# Point mutations in a nanobody against an antibiotic biosynthesis monooxygenase

A single histidine sits among the aliphatic and polar side chains of a site formed by helices and strands on the target, an antibiotic biosynthesis monooxygenase from Bacillota. The binder is a nanobody (VHH). Every structure and binding outcome described here is computed rather than measured.

Target sequence: MIKVVAKAKLKPGIAVEDYLVQARELVAETRKEEGCITYALHQDINDPSVVTMLEEWVDEEALNRHGQAEHVKRIVPGLKELRESSEINIYKEVE

Starting nanobody: QVQLQESGGGLVQPGGSLRLSCAASGFTPGILSMSWVRQAPGEGREWVSAILNVYDPTYYADSVKGRFTIARDNVKNTLYLLMDSLKSDDTAVYYCARSTSFLIRSEEGVIWGQGTQVTVSS

Modelled complex:
Amino acid sequence: MIKVVAKAKLKPGIAVEDYLVQARELVAETRKEEGCITYALHQDINDPSVVTMLEEWVDEEALNRHGQAEHVKRIVPGLKELRESSEINIYKEVE
Amino acid sequence: QVQLQESGGGLVQPGGSLRLSCAASGFTPGILSMSWVRQAPGEGREWVSAILNVYDPTYYADSVKGRFTIARDNVKNTLYLLMDSLKSDDTAVYYCARSTSFLIRSEEGVIWGQGTQVTVSS
């Protein structure tokens, strides 16, 4: 099982709702993918311009297929244009 | 069968810059990560930087953070390492690698290039 934490800081002056509308579509389509266990959008409770996708995937192949999915190729470029910065970390469980 | 070829190494003064390139030929399904690893004379291999195929996150060893930048060009099938503010401790053979794993420090299942020499000397 692979866990992903994809944190983004939005550019100053961006209407946060413009980002959330596109991100919600990404969430809806991603949850239909084989091997997607969890894909959930979160917002920092102290900084509304910070949004984070919390993800769980069955394996590395599932995550790789996600990166090549039509909805990712269509939606993610528009999201990236709205971000000032991002940090993506990928984790395996430690026993 | 993919083959990797590094270029762009050379002799540079401390504080100088170099851009390494790693061109890939051939097809490799399921590549999940691409990386740079270096080996100084008489030392083991040291992981330097990586980029993942999903969302393109980048990772750097502490010794190179803020000085090195990894990038990829999917059209040219080429991986780059932009090295700024070079120090004598950066002297090494630099290898590019591709892997079918997100475990960027693993040596299993890794395809290696031939290496390019970087020498930082006053």

Numbering is sequential along each chain and follows no antibody scheme. Each candidate adds one mutation to the best design so far.

## 1. L32F

Relative to the starting design, L32F in CDR1 is predicted to strengthen association with the target. The leucine rests against target E60 and N64, whereas phenylalanine makes no consistent contact. The benefit may be indirect: binder G30 and I31 now engage target Q68, and binder N53 gains a hydrogen bond to target N64. The mutation is carried forward.

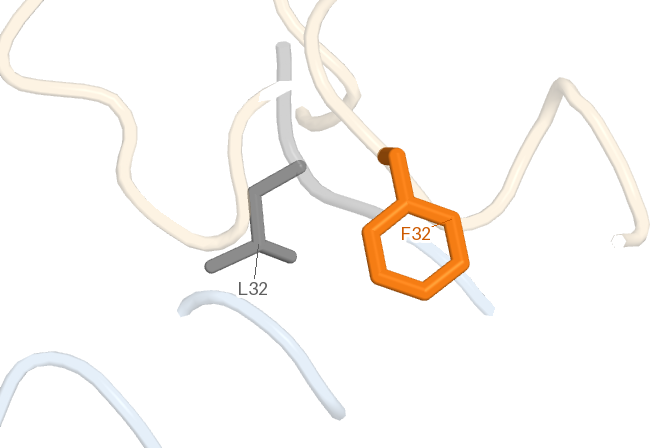
L32F, with the old binder superposed on the new pose, the old side chain gray and the new one orange; target residues, blue in other close-ups, are too distant to appear. These views use one predicted model apiece and draw its polar contacts as dashes; the description keeps to bonds found in a majority of the models.

## 2. S101I

With S101I applied in CDR3, predicted binding is reduced. Serine hydrogen-bonds to target E60, while isoleucine bonds to it through the backbone and lies against both E60 and target I90. Binder D56 gains a salt bridge to target K80, but binder F102 loses its packing against target L63, N64 and I90, suggesting that the bulkier residue displaces its neighbor. S101 is retained.

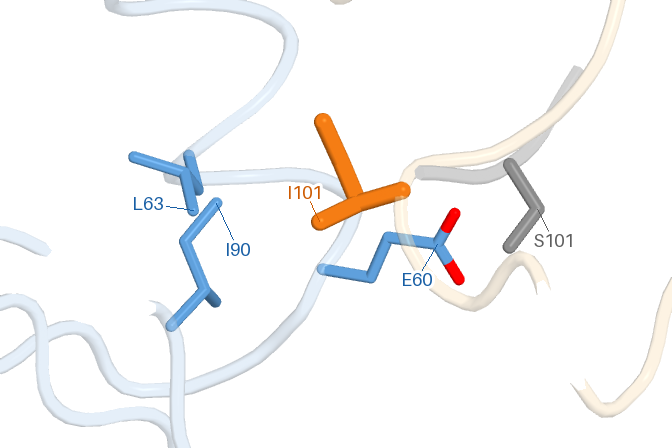
S101I with target E60, L63 and I90.

## 3. N53P

Per the model, N53P in CDR2 probably lowers affinity sharply. Asparagine hydrogen-bonds to target N64 and, through its backbone, to Q68. The proline candidate cannot be placed reliably, perhaps because proline removes hydrogen-bond donors and constrains the loop. N53 stays.

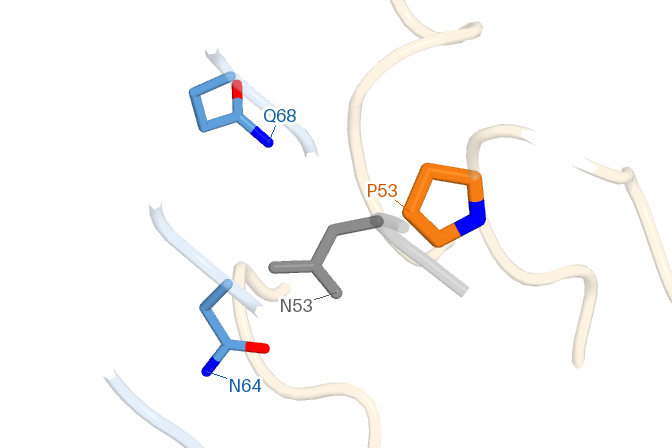
N53P with target N64 and Q68.

## 4. S101T

Relative to the best design so far, S101T leaves the predicted association about the same. The hydrogen bond to target E60 gives way to glancing contact with E60 and N64, while binder D56 gains the salt bridge to target K80. Threonine, smaller than isoleucine, appears to fit without disturbing binder F102. Serine is kept.

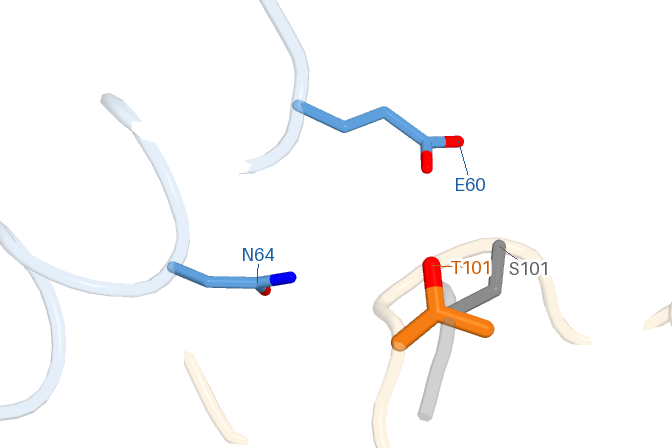
S101T with target E60 and N64.

## 5. D56Y

With D56Y applied in CDR2, binding is expected to be greatly reduced. Aspartate only grazes target K80 at this stage, and the tyrosine candidate has no dependable pose. Added bulk or the loss of negative charge near the lysine could be responsible. The mutation is set aside.

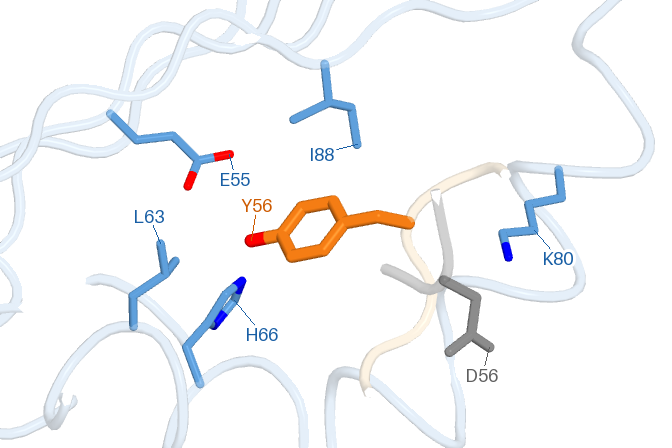
D56Y with target E55, L63, H66, K80 and I88.

## 6. Y55A

Per the model, Y55A in CDR2 probably causes a large drop in affinity. The tyrosine hydrogen-bonds to target Y39, E55 and H66, packs among residues including V72, V76 and I88, and bonds to K80 through its backbone. Alanine yields no reliable complex, plausibly because a methyl group can neither fill this pocket nor satisfy its polar groups. Binder Y55 remains.

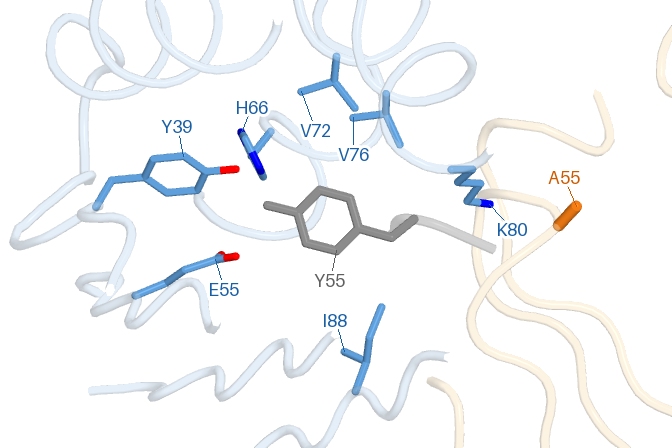
Y55A overlaid on the earlier design's pose, with target Y39, E55, H66, V72, V76, K80 and I88.

## 7. I31T

Compared with the best design so far, I31T in CDR1 strengthens the modelled association. Both side chains lie against target Q68, so the contacts do not explain the gain, although a smaller, polar residue may better suit the glutamine's amide. T31 is carried forward with F32.

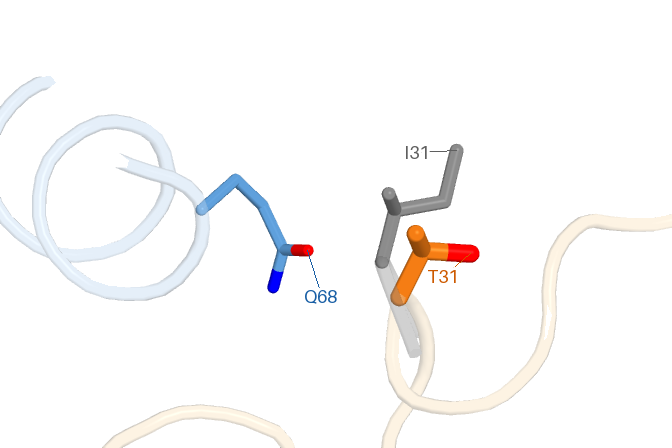
I31T beside target Q68.

## 8. L103D

With L103D applied in CDR3, predicted binding is enhanced. Leucine only brushes target E60, and aspartate has no stable target contact, but the backbone of binder F102 gains a hydrogen bond to E60. The mutation may help by adjusting how the loop presents that neighbor. D103 joins the design.

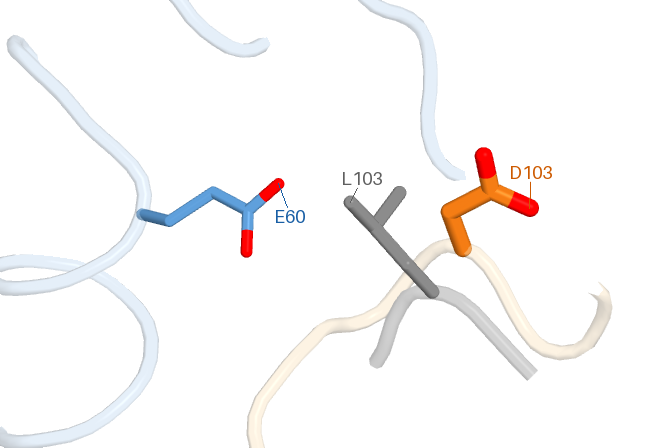
L103D with target E60.

## 9. P57I

Per the model, P57I in CDR2 probably lowers affinity. Proline packs against target I88. Isoleucine also reaches target I90, but binder Y59 loses its hydrogen bond to the I88 backbone. Proline's rigidity may align the loop with this strand, which would matter more than extra nonpolar contact. P57 is retained.

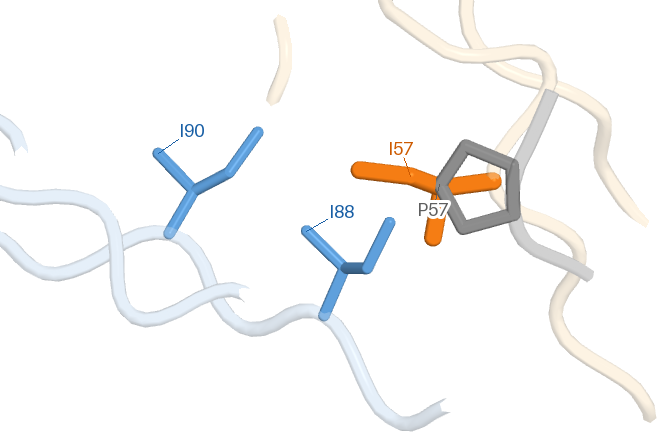
P57I with target I88 and I90.

## 10. T31I

Relative to the best design so far, the reversion T31I weakens the predicted association. Contact with target Q68 persists, although binder N53 loses its backbone hydrogen bond to that residue. The preference for threonine agrees with candidate 7 and now holds with D103 present. T31 stays.

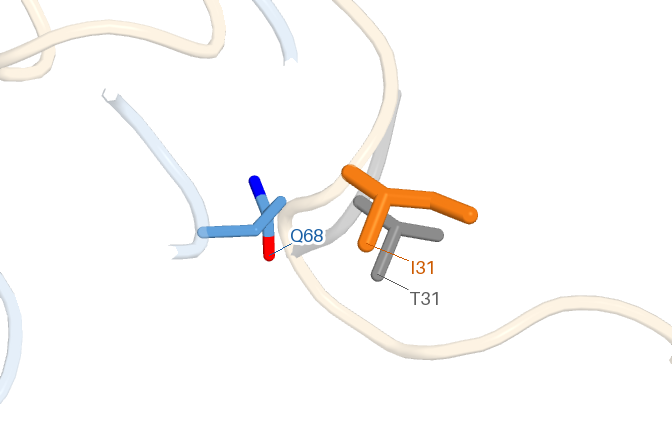
T31I beside target Q68.

## 11. D56S

With D56S applied, computed binding is greatly reduced. In the best design so far, aspartate forms a salt bridge with target K80, which serine scarcely reaches. Backbone hydrogen bonds from binder N53 to target Q68 and from binder F102 to target E60 also disappear, as does packing of binder Y55 against target V72. Since both a small and a large neutral replacement fare poorly, charge is the likely requirement. D56 is kept.

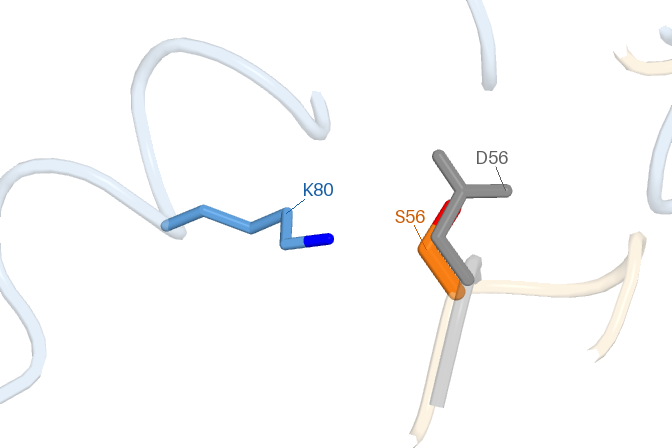
D56S with target K80.

## 12. L52M

Per the model, L52M in CDR2 probably leaves affinity about unchanged. Leucine makes marginal contact with target I90, and methionine makes none that lasts. The backbone hydrogen bond from binder N53 to target Q68 is lost here too, suggesting that this loss alone does not explain candidates 10 and 11. L52 remains.

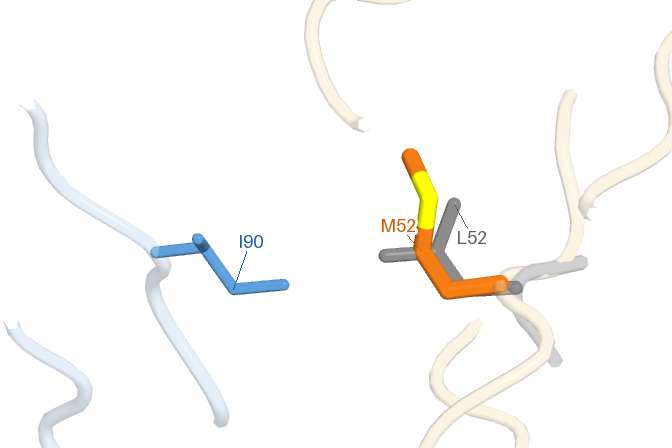
L52M with target I90.

## 13. V54Y

Compared with the best design so far, V54Y in CDR2 is predicted to weaken the association severely. Valine sits against target L63 and G67, where the absence of a glycine side chain allows a close approach to the helix. Tyrosine gives no trustworthy pose and is probably too large for this spot. Valine is retained.

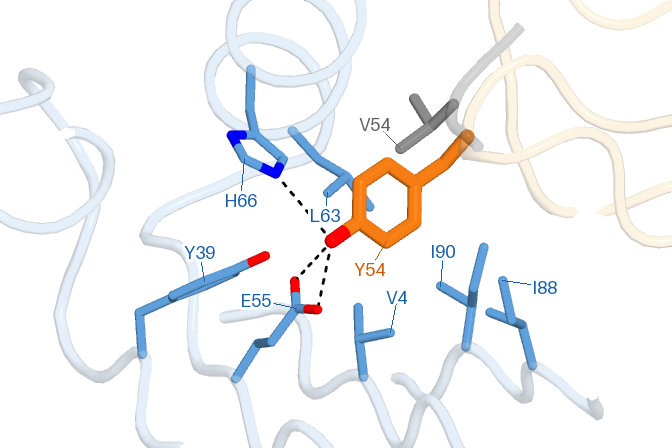
V54Y with target V4, Y39, E55, L63, H66, I88 and I90.

## 14. F102S

With F102S applied in CDR3, binding is expected to fall steeply. Phenylalanine spans target E60, L63 and N64 on the helix and I90 on the strand, and its backbone bonds to E60. The serine candidate cannot be positioned with confidence. Serine has the same backbone groups, so the missing ring is the likely cause. F102 stays.

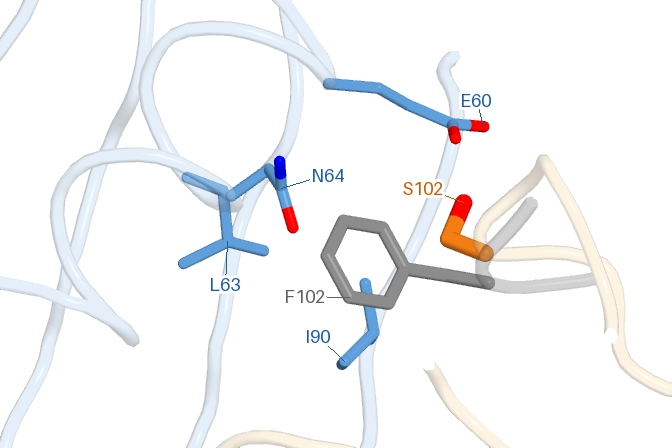
F102S overlaid on the earlier design's pose, with target E60, L63, N64 and I90.

## 15. Y55W

Per the model, Y55W probably lowers affinity by a wide margin. Tryptophan keeps a hydrogen bond to target E55 and reaches A6, L26, L79 and R83, but lacks tyrosine's bonds to Y39, H66 and K80. Binder V54 shifts from target L63 to H66, and binder N53 and F102 lose their backbone bonds to the target. Taken with Y55A, this suggests that the pocket needs tyrosine's particular shape and hydroxyl. Tyrosine is kept.

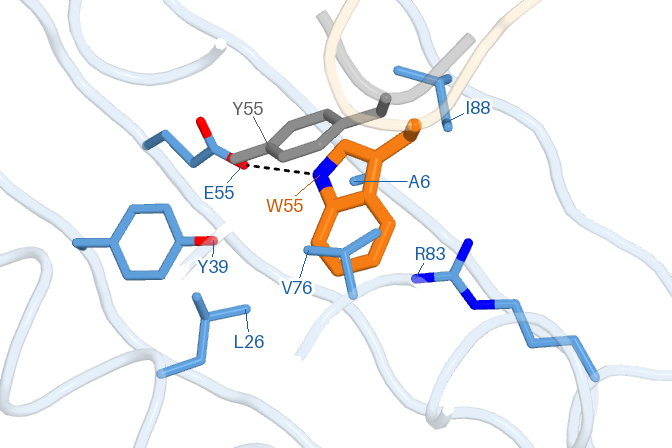
Y55W with target A6, L26, Y39, E55, V76, R83 and I88.

## 16. N53Q

Relative to the best design so far, N53Q weakens the modelled association. Glutamine preserves the hydrogen bond to target N64 but not the backbone bond to Q68, and binder T100 gains a backbone bond to N64. Binder Y55 trades its hydrogen bonds to target Y39 and H66 for packing against V4 and L63, so the longer side chain may unseat the tyrosine. N53 is retained.

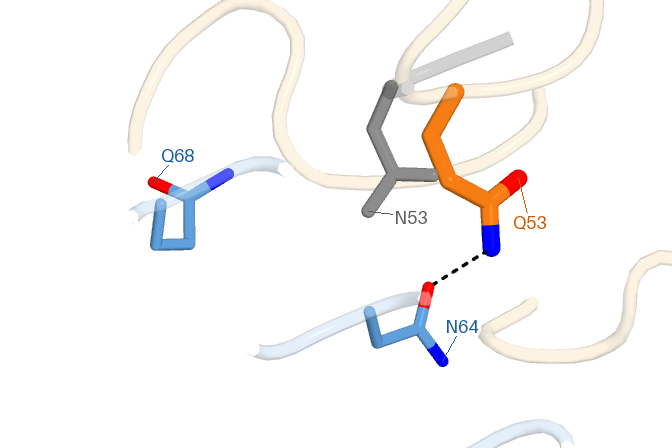
N53Q with target N64 and Q68.

## 17. V54D

With V54D applied, predicted binding is greatly reduced. Valine packs against target L63 and G67, whereas aspartate gives no well-defined complex. The two residues are similar in size, so the likely cost is placing a charge against a nonpolar patch. V54 remains.

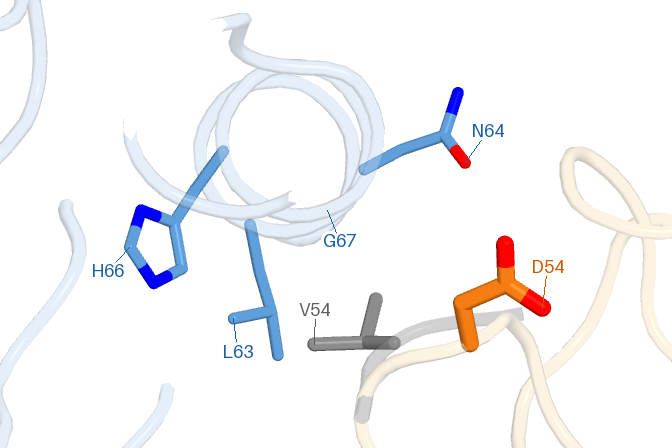
V54D overlaid on the earlier design's pose, with target L63, N64, H66 and G67.

## Final design and target preferences

The best design overall is candidate 8, which carries I31T, L32F and L103D. It is predicted to bind far better than the starting nanobody, and its interface is modelled with moderate confidence.

Final nanobody: QVQLQESGGGLVQPGGSLRLSCAASGFTPGTFSMSWVRQAPGEGREWVSAILNVYDPTYYADSVKGRFTIARDNVKNTLYLLMDSLKSDDTAVYYCARSTSFDIRSEEGVIWGQGTQVTVSS

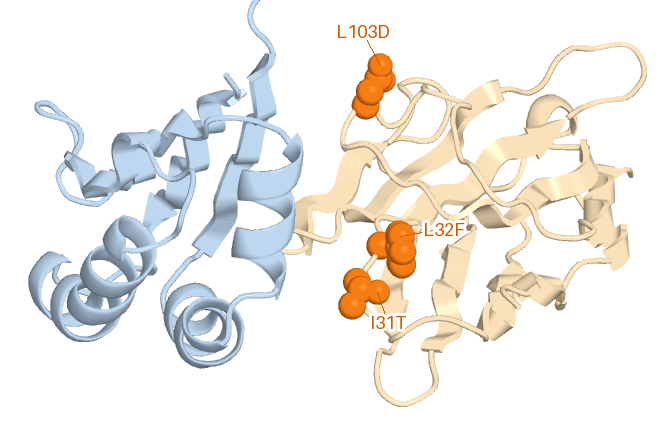
The whole final complex, with the target pale blue, the binder pale orange and side chains that differ from the start as orange spheres.

The predictions favor an interface carried by binder residues 53 to 57 and F102. They call for tyrosine at 55 to meet target Y39, E55 and H66, a compact nonpolar residue at 54 against target L63 and G67, and a negative charge at 56 facing target K80. Asparagine is preferred at 53 beside target N64, proline at 57 against target I88, and a nonpolar ring at 102 between helix and strand.

At the edges, the predictions favor threonine at 31, phenylalanine at 32 and aspartate at 103, the last two apparently acting through nearby residues. Methionine at 52 and threonine at 101 are tolerated. They disfavor bulk or negative charge at 54, alanine or tryptophan at 55, neutral residues at 56, proline or glutamine at 53, and serine at 102. Isoleucine at 57 or 101 is also disfavored, as it adds contacts of its own while a neighbor loses others.